Editing a nanobody against archaeal translation initiation factor 1A

The starting design is a nanobody modelled against translation initiation factor 1A from a Thermoprotei archaeon. Every structure and binding outcome here comes from computation, not measurement.

Target sequence: MVKQVPEEEKQELRLPSEWEVVGVVTKLLGYDRLEVKCADGHTRIARIPGRFKKKVWFREGDIVLVAPWDFQAKSKADVVWRYSRDEVRELDKMGMLKFLETR

Starting nanobody: QVQLQESGGGLVQPGGSLRLSCAASGSTSSPFLMGWYRQAPGKQREQVATILSNGLAYYADSVKGRFTISRDNAKNTVYLQMNSLKPEDTAVYYCNAITTVTPRTYISSWGQGTQVTVSS

This is the structural model for those sequences.
């Protein structure tokens, strides 16, 4: 197969859906919970769902995708994804990590 | 394939204002992200402002408080209101759109650019 890859064509990256938001892990709280400073200006306590337990290790500074809860959406969320270093680089190119800068 | 058409550039005095527009065509869905980048002669292209389909916006520090990005999802058009323009804002401004192809892949598309010149 000859793949013609245009200069601006298909790249792999989990982008936020309408209700999801990017954030940075600021604190490990124990009991499968993280403190996450989010791009929309809210800091949330994010639950680590069972599918990540014992498979994914989170650290302060990790860039994550969270889904705010329907209830307490400004303070509570579930972790949806942890971005790899390569994925973080791509998000940065899009300007989506600007919230990490001092305000 | 998404095509982007910028408009609204021009020559303006320092302290003046301009409003850039960029319309996306070739897709019926709203792009995930639209935004503006700029490139001055001899410099690398830099991000100015980007906005997600849900309205969340990001700005370069150099333009915060002076520029406002907005979008009209029904028209697939992004706007950049540029106030308090300075000579260092002189550049070609490029529209960018990120559209999703599958749940985990995207395409980045660019316009041809519109010149903004801030000069006495």
């Amino acid at each position: 197969m000859v793949k013609q890859v245009p200069e601006e064509e298909k790249q792999e990256l989990r982008l936020p859906s309408e209700w999801e938001v990017v954030g940075v892990v600021t604190k490990l709280l124990g009991y499968d919970r993280l403190e996450v400073k989010c791009a929309d200006g809210h800091t949330r306590i994010a639950r680590i769902p069972g599918r990540f337990k014992k498979k994914v290790w989170f650290r302060e500074g990790d860039i994550v995708l969270v889904a705010p809860w329907d209830f307490q959406a400004k303070s509570k969320a579930d972790v949806v994804w942890r971005y790899s270093r390569d994925e973080v680089r791509e998000l940065d190119k899009m300007g989506m990590l600007k919230f990490l800068e001092t305000r | 394939q998404v095509q982007l058409q910028e408009s609204g550039g021009g020559l303006v005095q320092p302290g003046g204002s301009l409003r850039l527009s960029c319309a996306a065509s070739g897709s019926t869905s709203s792009p995930f992200l639209m935004g503006w980048y700029r490139q001055a002669p001899g410099k690398q292209r830099e991000q100015v402002a980007t906005i997600l389909s849900n309205g969340l916006a990001y700005y370069a520090d150099s333009v915060k408080g002076r520029f406002t990005i907005s979008r009209d999802n029904a028209k697939n058009t992004v706007y950049l209101q540029m106030n308090s323009l300075k000579p260092e804002d002189t550049a070609v401004y490029y529209c960018n759109a990120i559209t999703t192809v599958t749940p985990r892949t995207y395409i980045s598309s660019w316009g041809q650019g519109t010149q903004v010149t801030v000069s006495s």

Numbering runs sequentially along each chain and follows no antibody scheme. The binder's CDR3 lies along a loop near the target's N-terminus, where R104 and Y106 make backbone hydrogen bonds with target L13 and Q11. In CDR1, F32 rests against target L15, P16 and M96. Framework Y37 and CDR2 T50 hydrogen-bond to the backbone of target K93 and M94, which are helical, while binder Y58 covers target A39, G95, M96 and K98. Each design is built from the incumbent, the best design so far, and compared with it.

1. What does Y58->F do in CDR2? Result: predicted affinity rises, and this design becomes the incumbent. Phenylalanine keeps the contacts with target G95, M96 and K98, although the one with A39 goes, as does a side-chain hydrogen bond between binder Y106 and target Q11. Tyrosine's hydroxyl had no hydrogen-bond partner on the target, so a plain ring probably suits this largely nonpolar patch better.

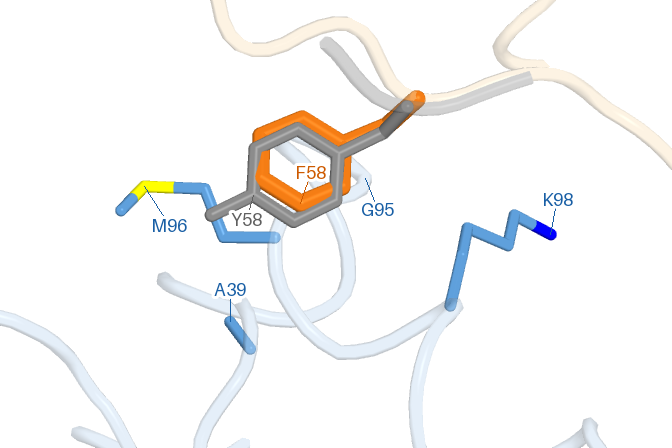
Y58->F beside target A39, G95, M96 and K98, with the old side chain gray, the new one orange and the target's residues blue. These views use one predicted model apiece and draw its polar contacts as dashes; some don't hold up in repeat predictions, and the text doesn't count them.

2. How does I107->H fare in CDR3? Result: the calculation disfavors it, and the incumbent stays. Isoleucine lay against target E8 and K10. Histidine adds a hydrogen bond to E8 but leaves K10, as does binder V101. An exposed polar bond may be poor compensation for packing along the lysine's hydrocarbon stem.

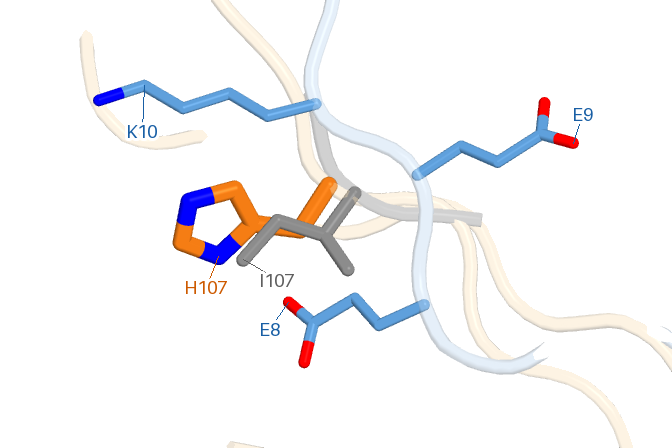
I107->H with target E8, E9 and K10.

3. What follows from L56->F in CDR2 with Y106->G and S109->N in CDR3? Result: the modelled interface deteriorates sharply, and the edits are dropped. No reliable pose emerges. Binder L56 and S109 had little or no contact, whereas Y106 touched target Q11, L13, L15, E90 and M94. Removing its ring is the likeliest cause, though the edits are not separated.

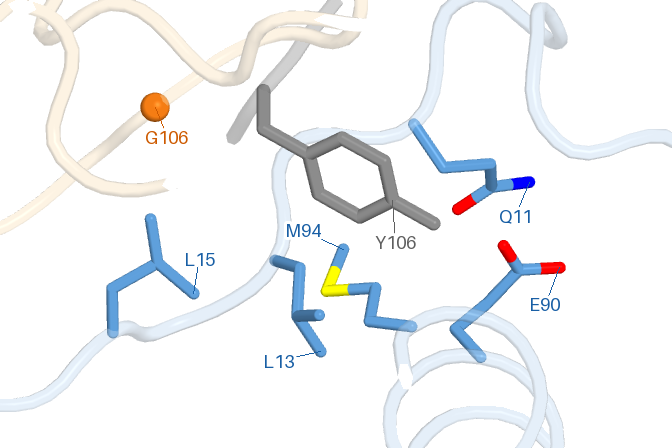
Y106->G with target Q11, L13, L15, E90 and M94.

4. What happens with F32->Y in CDR1 plus L52->F and Y59->H in CDR2? Result: predicted affinity falls steeply, so the incumbent stands. The binder has no dependable placement. Its F32 and L52 both met target M96, and enlarging both could crowd that spot, but no single edit can be blamed.

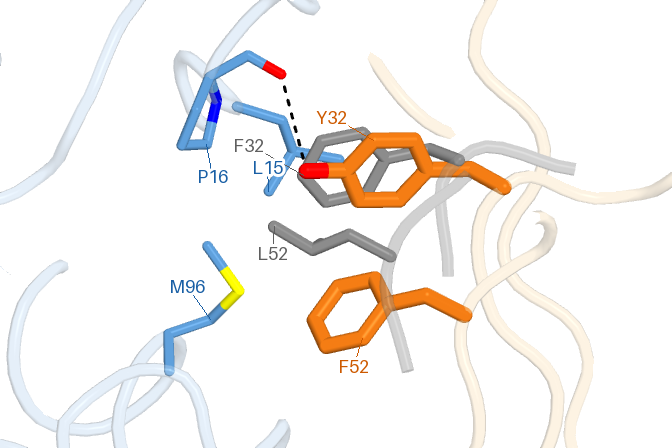
F32->Y and L52->F near target L15, P16 and M96.

5. Does T105->S in CDR3 make a difference? Result: predicted affinity is about level, and the edit is not kept. Threonine leaned on target Q11 and E12, while serine only grazes them and L13. Binder Y106 also loses its hydrogen bond to target E90. Neither that bond nor threonine's methyl group appears to count for much.

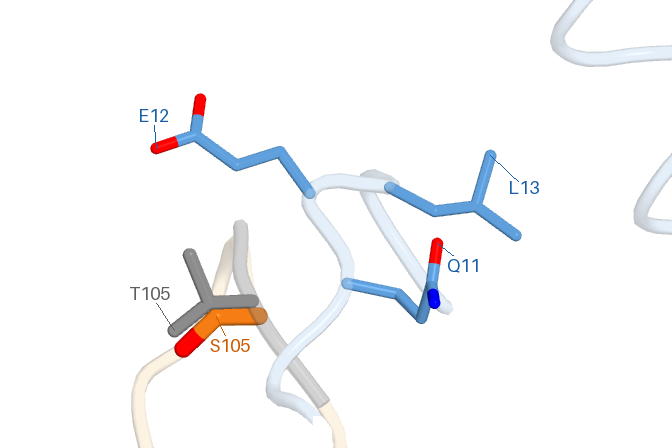
T105->S beside target Q11, E12 and L13.

6. What is the effect of L33->I in CDR1? Result: the modelled interaction gets weaker, and leucine stays. It only brushed target M94, whereas isoleucine settles against M96, and binder F32 loses its own contact there. Branching nearer the backbone may disturb the neighboring ring, trading one contact for another.

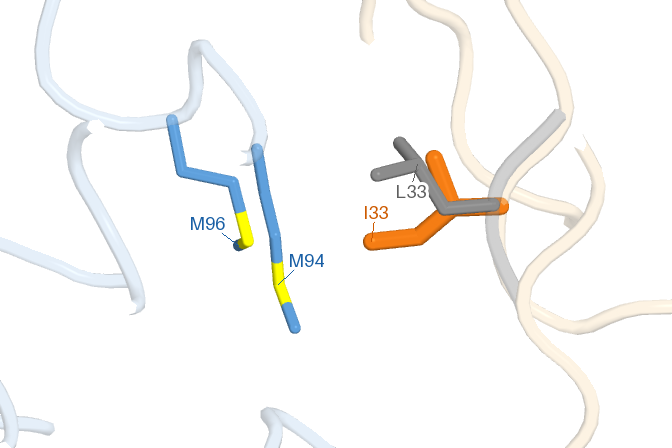
L33->I near target M94 and M96.

7. How does Y59->S in CDR2 compare with the incumbent? Result: it is disfavored by the calculation and set aside. Both side chains merely skim target K98, so the contacts do not explain the decline.

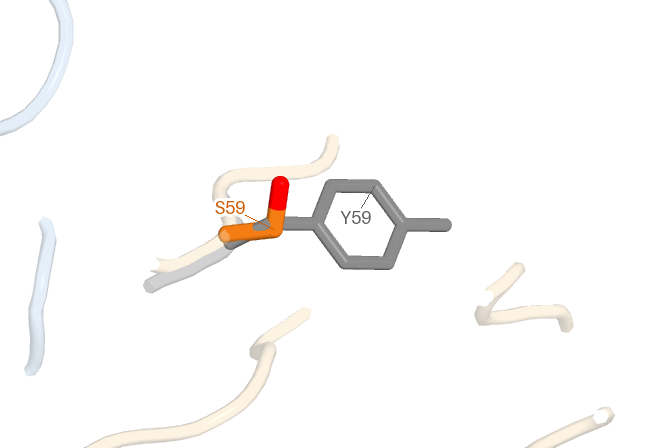
Y59->S, with no target residue close enough to be drawn.

8. What about Y59->D at the same position? Result: the modelled interaction is essentially unchanged, and the incumbent remains. Aspartate also just skims target K98, while binder I98 loses target M94 and binder Y106 its bond to target E90. A ring is evidently not required here. Negative charge near a basic part of the target might explain why aspartate does better than serine, but no salt bridge appears.

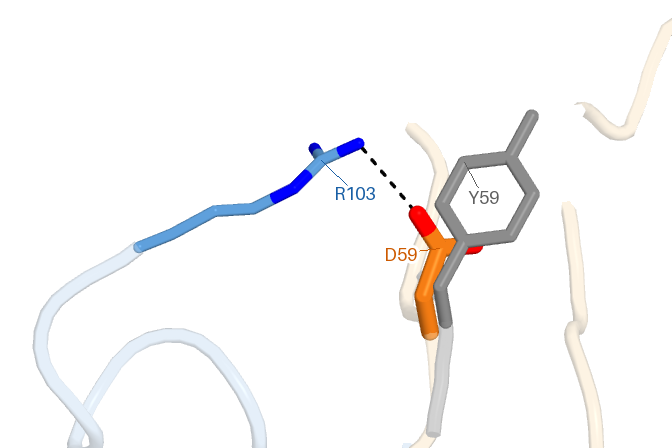
Y59->D with target R103.

9. What does F58->V do in CDR2? Result: predicted affinity falls, and phenylalanine is retained. Valine reaches target G95 and K98 but not M96. Binder Q47 also loses target G95, binder T50 its hydrogen bond to the target M94 backbone, and binder V101 its contact with target K10. A broad ring seems to help seat the neighboring residues too.

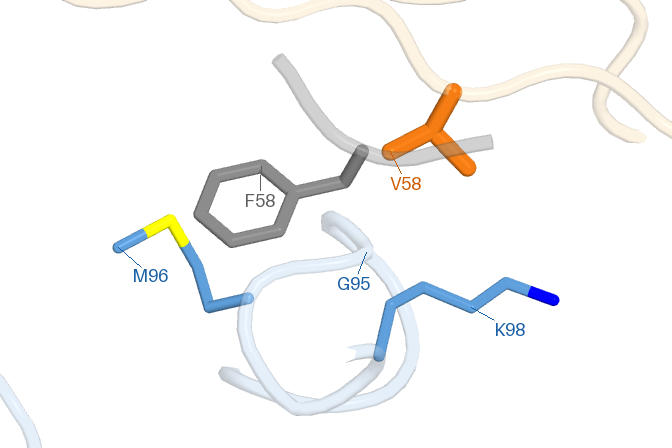
F58->V against target G95, M96 and K98.

10. How does the calculation treat S109->T in CDR3? Result: it shows no real preference, so serine stays. Serine had no lasting contact with the target, and threonine only brushes target E8. An extra methyl group at the edge of the interface probably has little to bury.

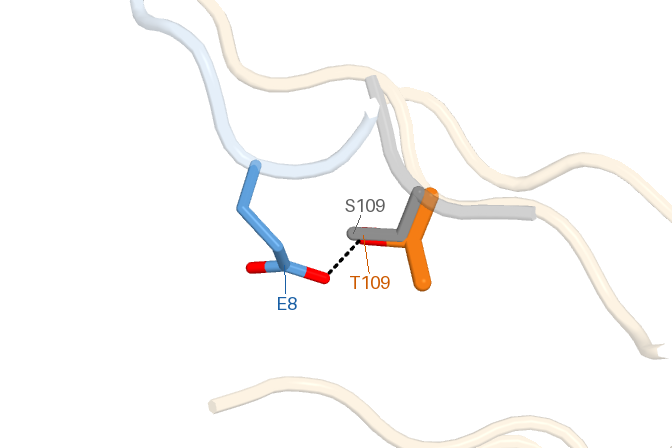
S109->T near target E8.

11. What comes of combining F32->V, F58->Y and I107->T, one in each CDR? Result: the modelled interface deteriorates, and none is carried forward. Valine keeps target L15 but gives up P16 and M96, while the other two positions keep their partners. Binder Y37 loses its bond to the target K93 backbone, and binder Q47 leaves target G95. Undoing the edit of design 1 plausibly contributes, but its share is unknown.

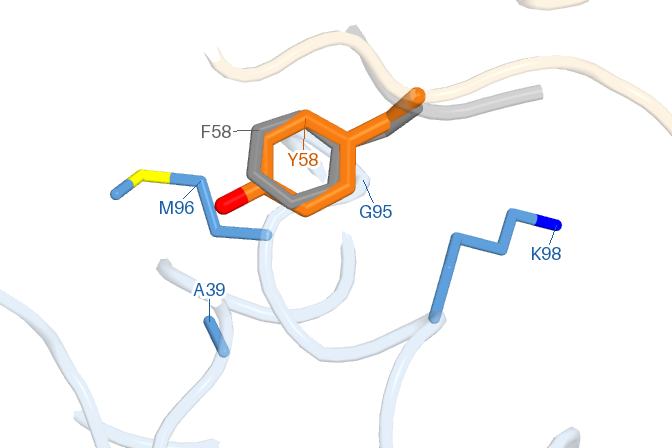
F58->Y with target A39, G95, M96 and K98.

12. How do T50->M and L56->M in CDR2 fare with T105->A in CDR3? Result: the calculation disfavors the set, leaving the incumbent in place. Binder M50 trades a hydrogen bond to the target M94 backbone for packing on M96 and F99. Binder M56 meets target D40 and F99, and binder A105 meets target K10 in place of Q11 and E12. Although binder Q47 now bonds to the target M94 backbone and binder T100 gains target L15, both Q47 and F58 leave target G95, and F58 also leaves M96. The longer side chains may displace that ring.

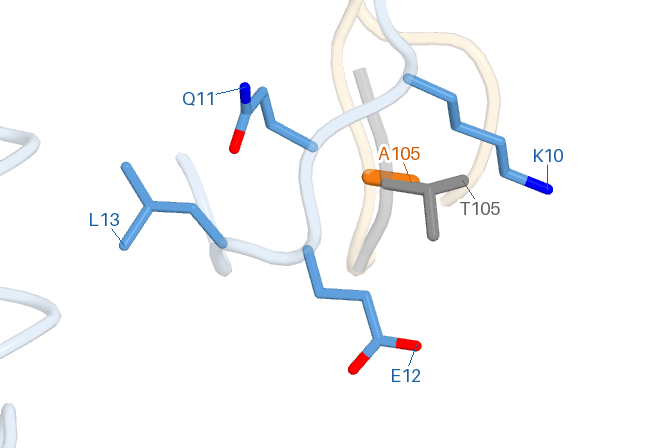
T105->A beside target K10, Q11, E12 and L13.

13. What do T50->E in CDR2 and I107->A and S108->Y in CDR3 do together? Result: the modelled interaction gets much weaker, and all are discarded. The complex cannot be placed with confidence. Glutamate cannot replace threonine's hydroxyl as a donor to the target M94 backbone, and alanine offers little to target E8 and K10. Either could matter, as could the added bulk at binder position 108.

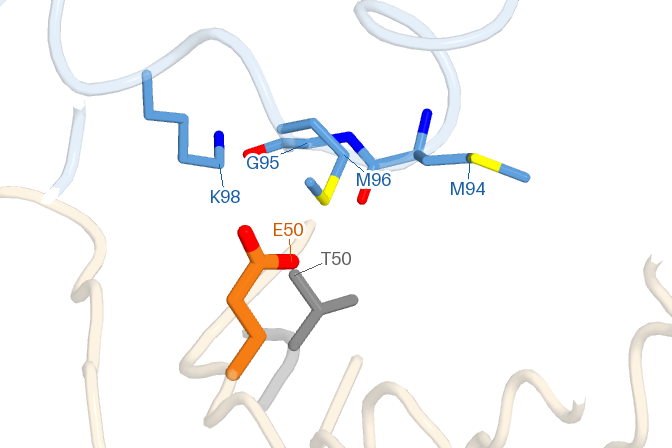
T50->E with target M94, G95, M96 and K98.

14. What happens with Y106->L alone in CDR3? Result: predicted affinity falls a long way, and tyrosine stays. Leucine preserves the backbone bond with target Q11 and the packing on Q11, L13 and L15, but misses M94 and E90. Binder V101 and I107 both lose target K10. Since designs 5 and 8 shed the E90 bond at no clear cost, what probably matters is the ring's span from the target's loop to its helix.

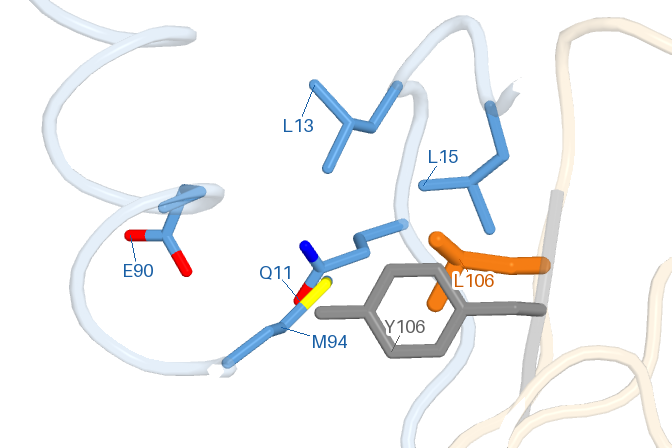
Y106->L among target Q11, L13, L15, E90 and M94.

15. What is the outcome of F32->K in CDR1? Result: the modelled interface improves, giving a new incumbent. Packing against target L15, P16 and M96 gives way to a hydrogen bond with the P16 backbone. Binder Q47 gains target M94, while binder I98 loses it and binder Y106 loses its bond to target E90. A long, positive donor likely suits the backbone carbonyl here, with acidic target E18 nearby.

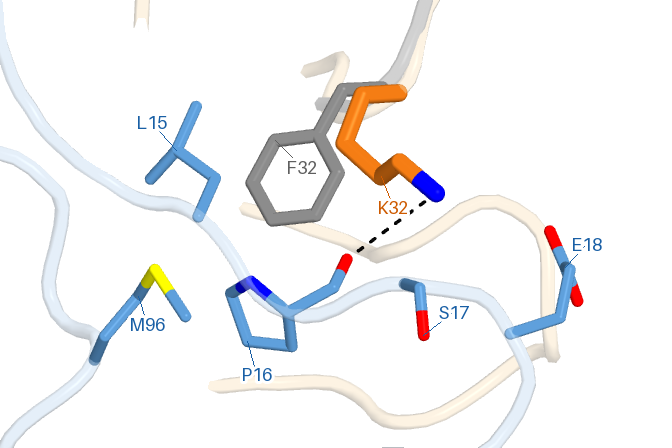
F32->K near target L15, P16, S17, E18 and M96.

16. How does CDR3 respond to I98->Y, R104->M and T105->L? Result: the modelled interaction gets weaker, and the incumbent holds. Each edit adds packing: binder Y98 on target M94, binder M104 on target R14 and binder L105 on target K10. However, binder K32 loses its bond to target P16, and binder F58 loses target K98. The new bulk may shift the binder away from more useful contacts.

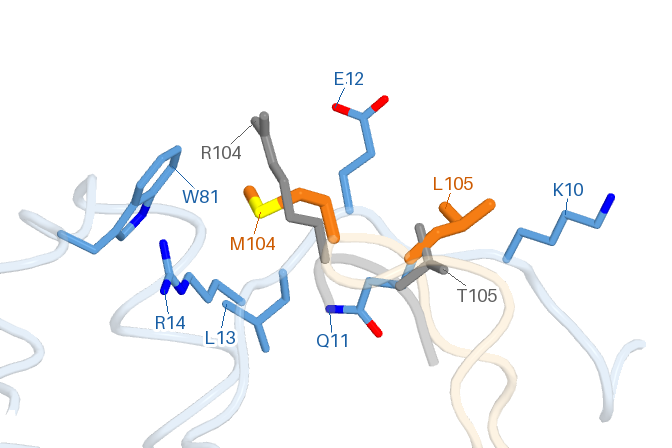
R104->M and T105->L with target K10, Q11, E12, L13, R14 and W81.

17. What follows from L33->F, F58->I and Y106->R, spread over the three CDRs? Result: the calculation strongly disfavors this design, and it is dropped. No trustworthy pose is found. Binder L33 and Y106 both lay against target M94, and binder F58 against target A39, G95, M96 and K98. Losing the rings at 58 and 106 would fit designs 9 and 14, though the edits cannot be weighed individually.

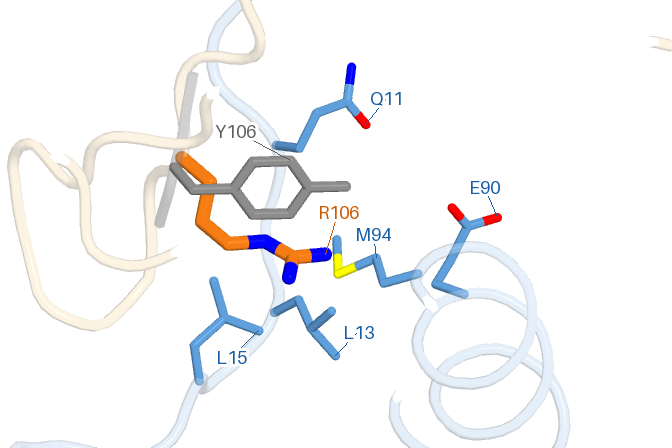
Y106->R laid onto the earlier design's pose, with target Q11, L13, L15, E90 and M94.

18. What do K32->R in CDR1 and R104->W and S108->G in CDR3 do? Result: predicted affinity rises, and all three pass into the new incumbent. Binder R32 keeps the bond to the target P16 backbone, adding contact with S17 and a salt bridge to E18. Binder W104 keeps the backbone bond with target L13 but packs on R14 instead of W81, and binder P103 joins it there. Binder position 108 still has no steady contact. The salt bridge and the aromatic ring beside an arginine are both plausible gains, but neither is isolated.

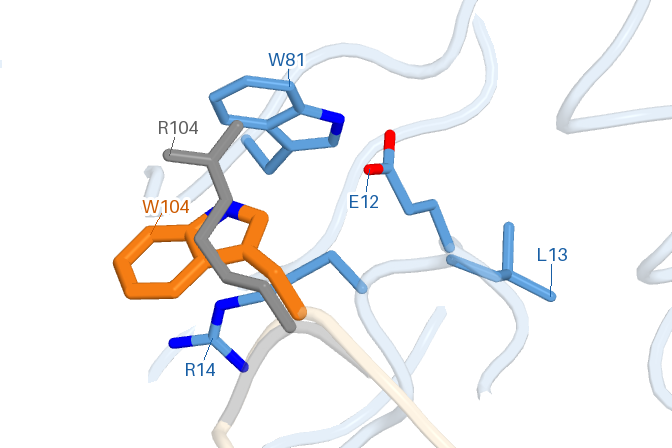
R104->W with target E12, L13, R14 and W81.

19. What does P103->S do in CDR3? Result: the modelled interface deteriorates greatly, so proline is kept. Serine still touches target R14, yet binder Y37 loses its bond to the target K93 backbone, and binder F58 loses target A39. These distant losses suggest that proline's rigidity shapes CDR3 and so helps position the whole binder.

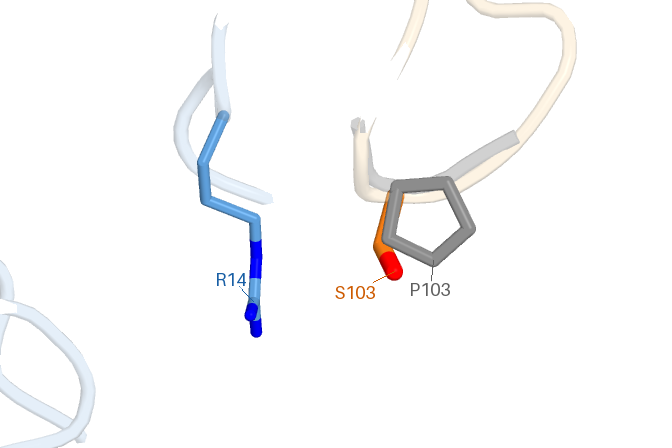
P103->S beside target R14.

The best design overall is design 18, which carries F32->R, Y58->F, R104->W and S108->G relative to the start. Its predicted affinity is far higher than the starting design's, and its interface is modelled with confidence.

Final nanobody: QVQLQESGGGLVQPGGSLRLSCAASGSTSSPRLMGWYRQAPGKQREQVATILSNGLAFYADSVKGRFTISRDNAKNTVYLQMNSLKPEDTAVYYCNAITTVTPWTYIGSWGQGTQVTVSS

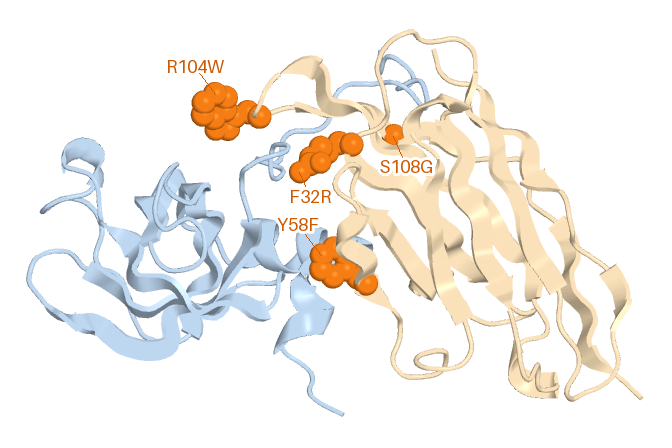
The final complex, with the target pale blue, the binder pale orange and the side chains that differ from the start as orange spheres.

The predictions favor a binder that holds both the target's N-terminal loop and the helical region around target M94. On the loop, they favor backbone pairing with target Q11 and L13, tyrosine at binder 106 reaching across to target M94, proline at binder 103, and isoleucine at binder 107 against target E8 and K10. Binder 32 does best with a long, positive side chain that bonds to the target P16 backbone. Arginine there, which also reaches target E18, and tryptophan at binder 104 against target R14 are supported only as part of a combined edit.

On the helical side, the predictions favor phenylalanine at binder 58 over target G95, M96 and K98, with leucine at binder 33, and binder Y37 and T50 bonding to the target's backbone. Binder 105 and 109 accept conservative swaps without gain, and binder 59 accepts aspartate but not serine. The calculations argue against aliphatic replacements for the rings at 58 and 106, against serine in place of proline at 103, and against adding bulk or polar bonds at the expense of established contacts.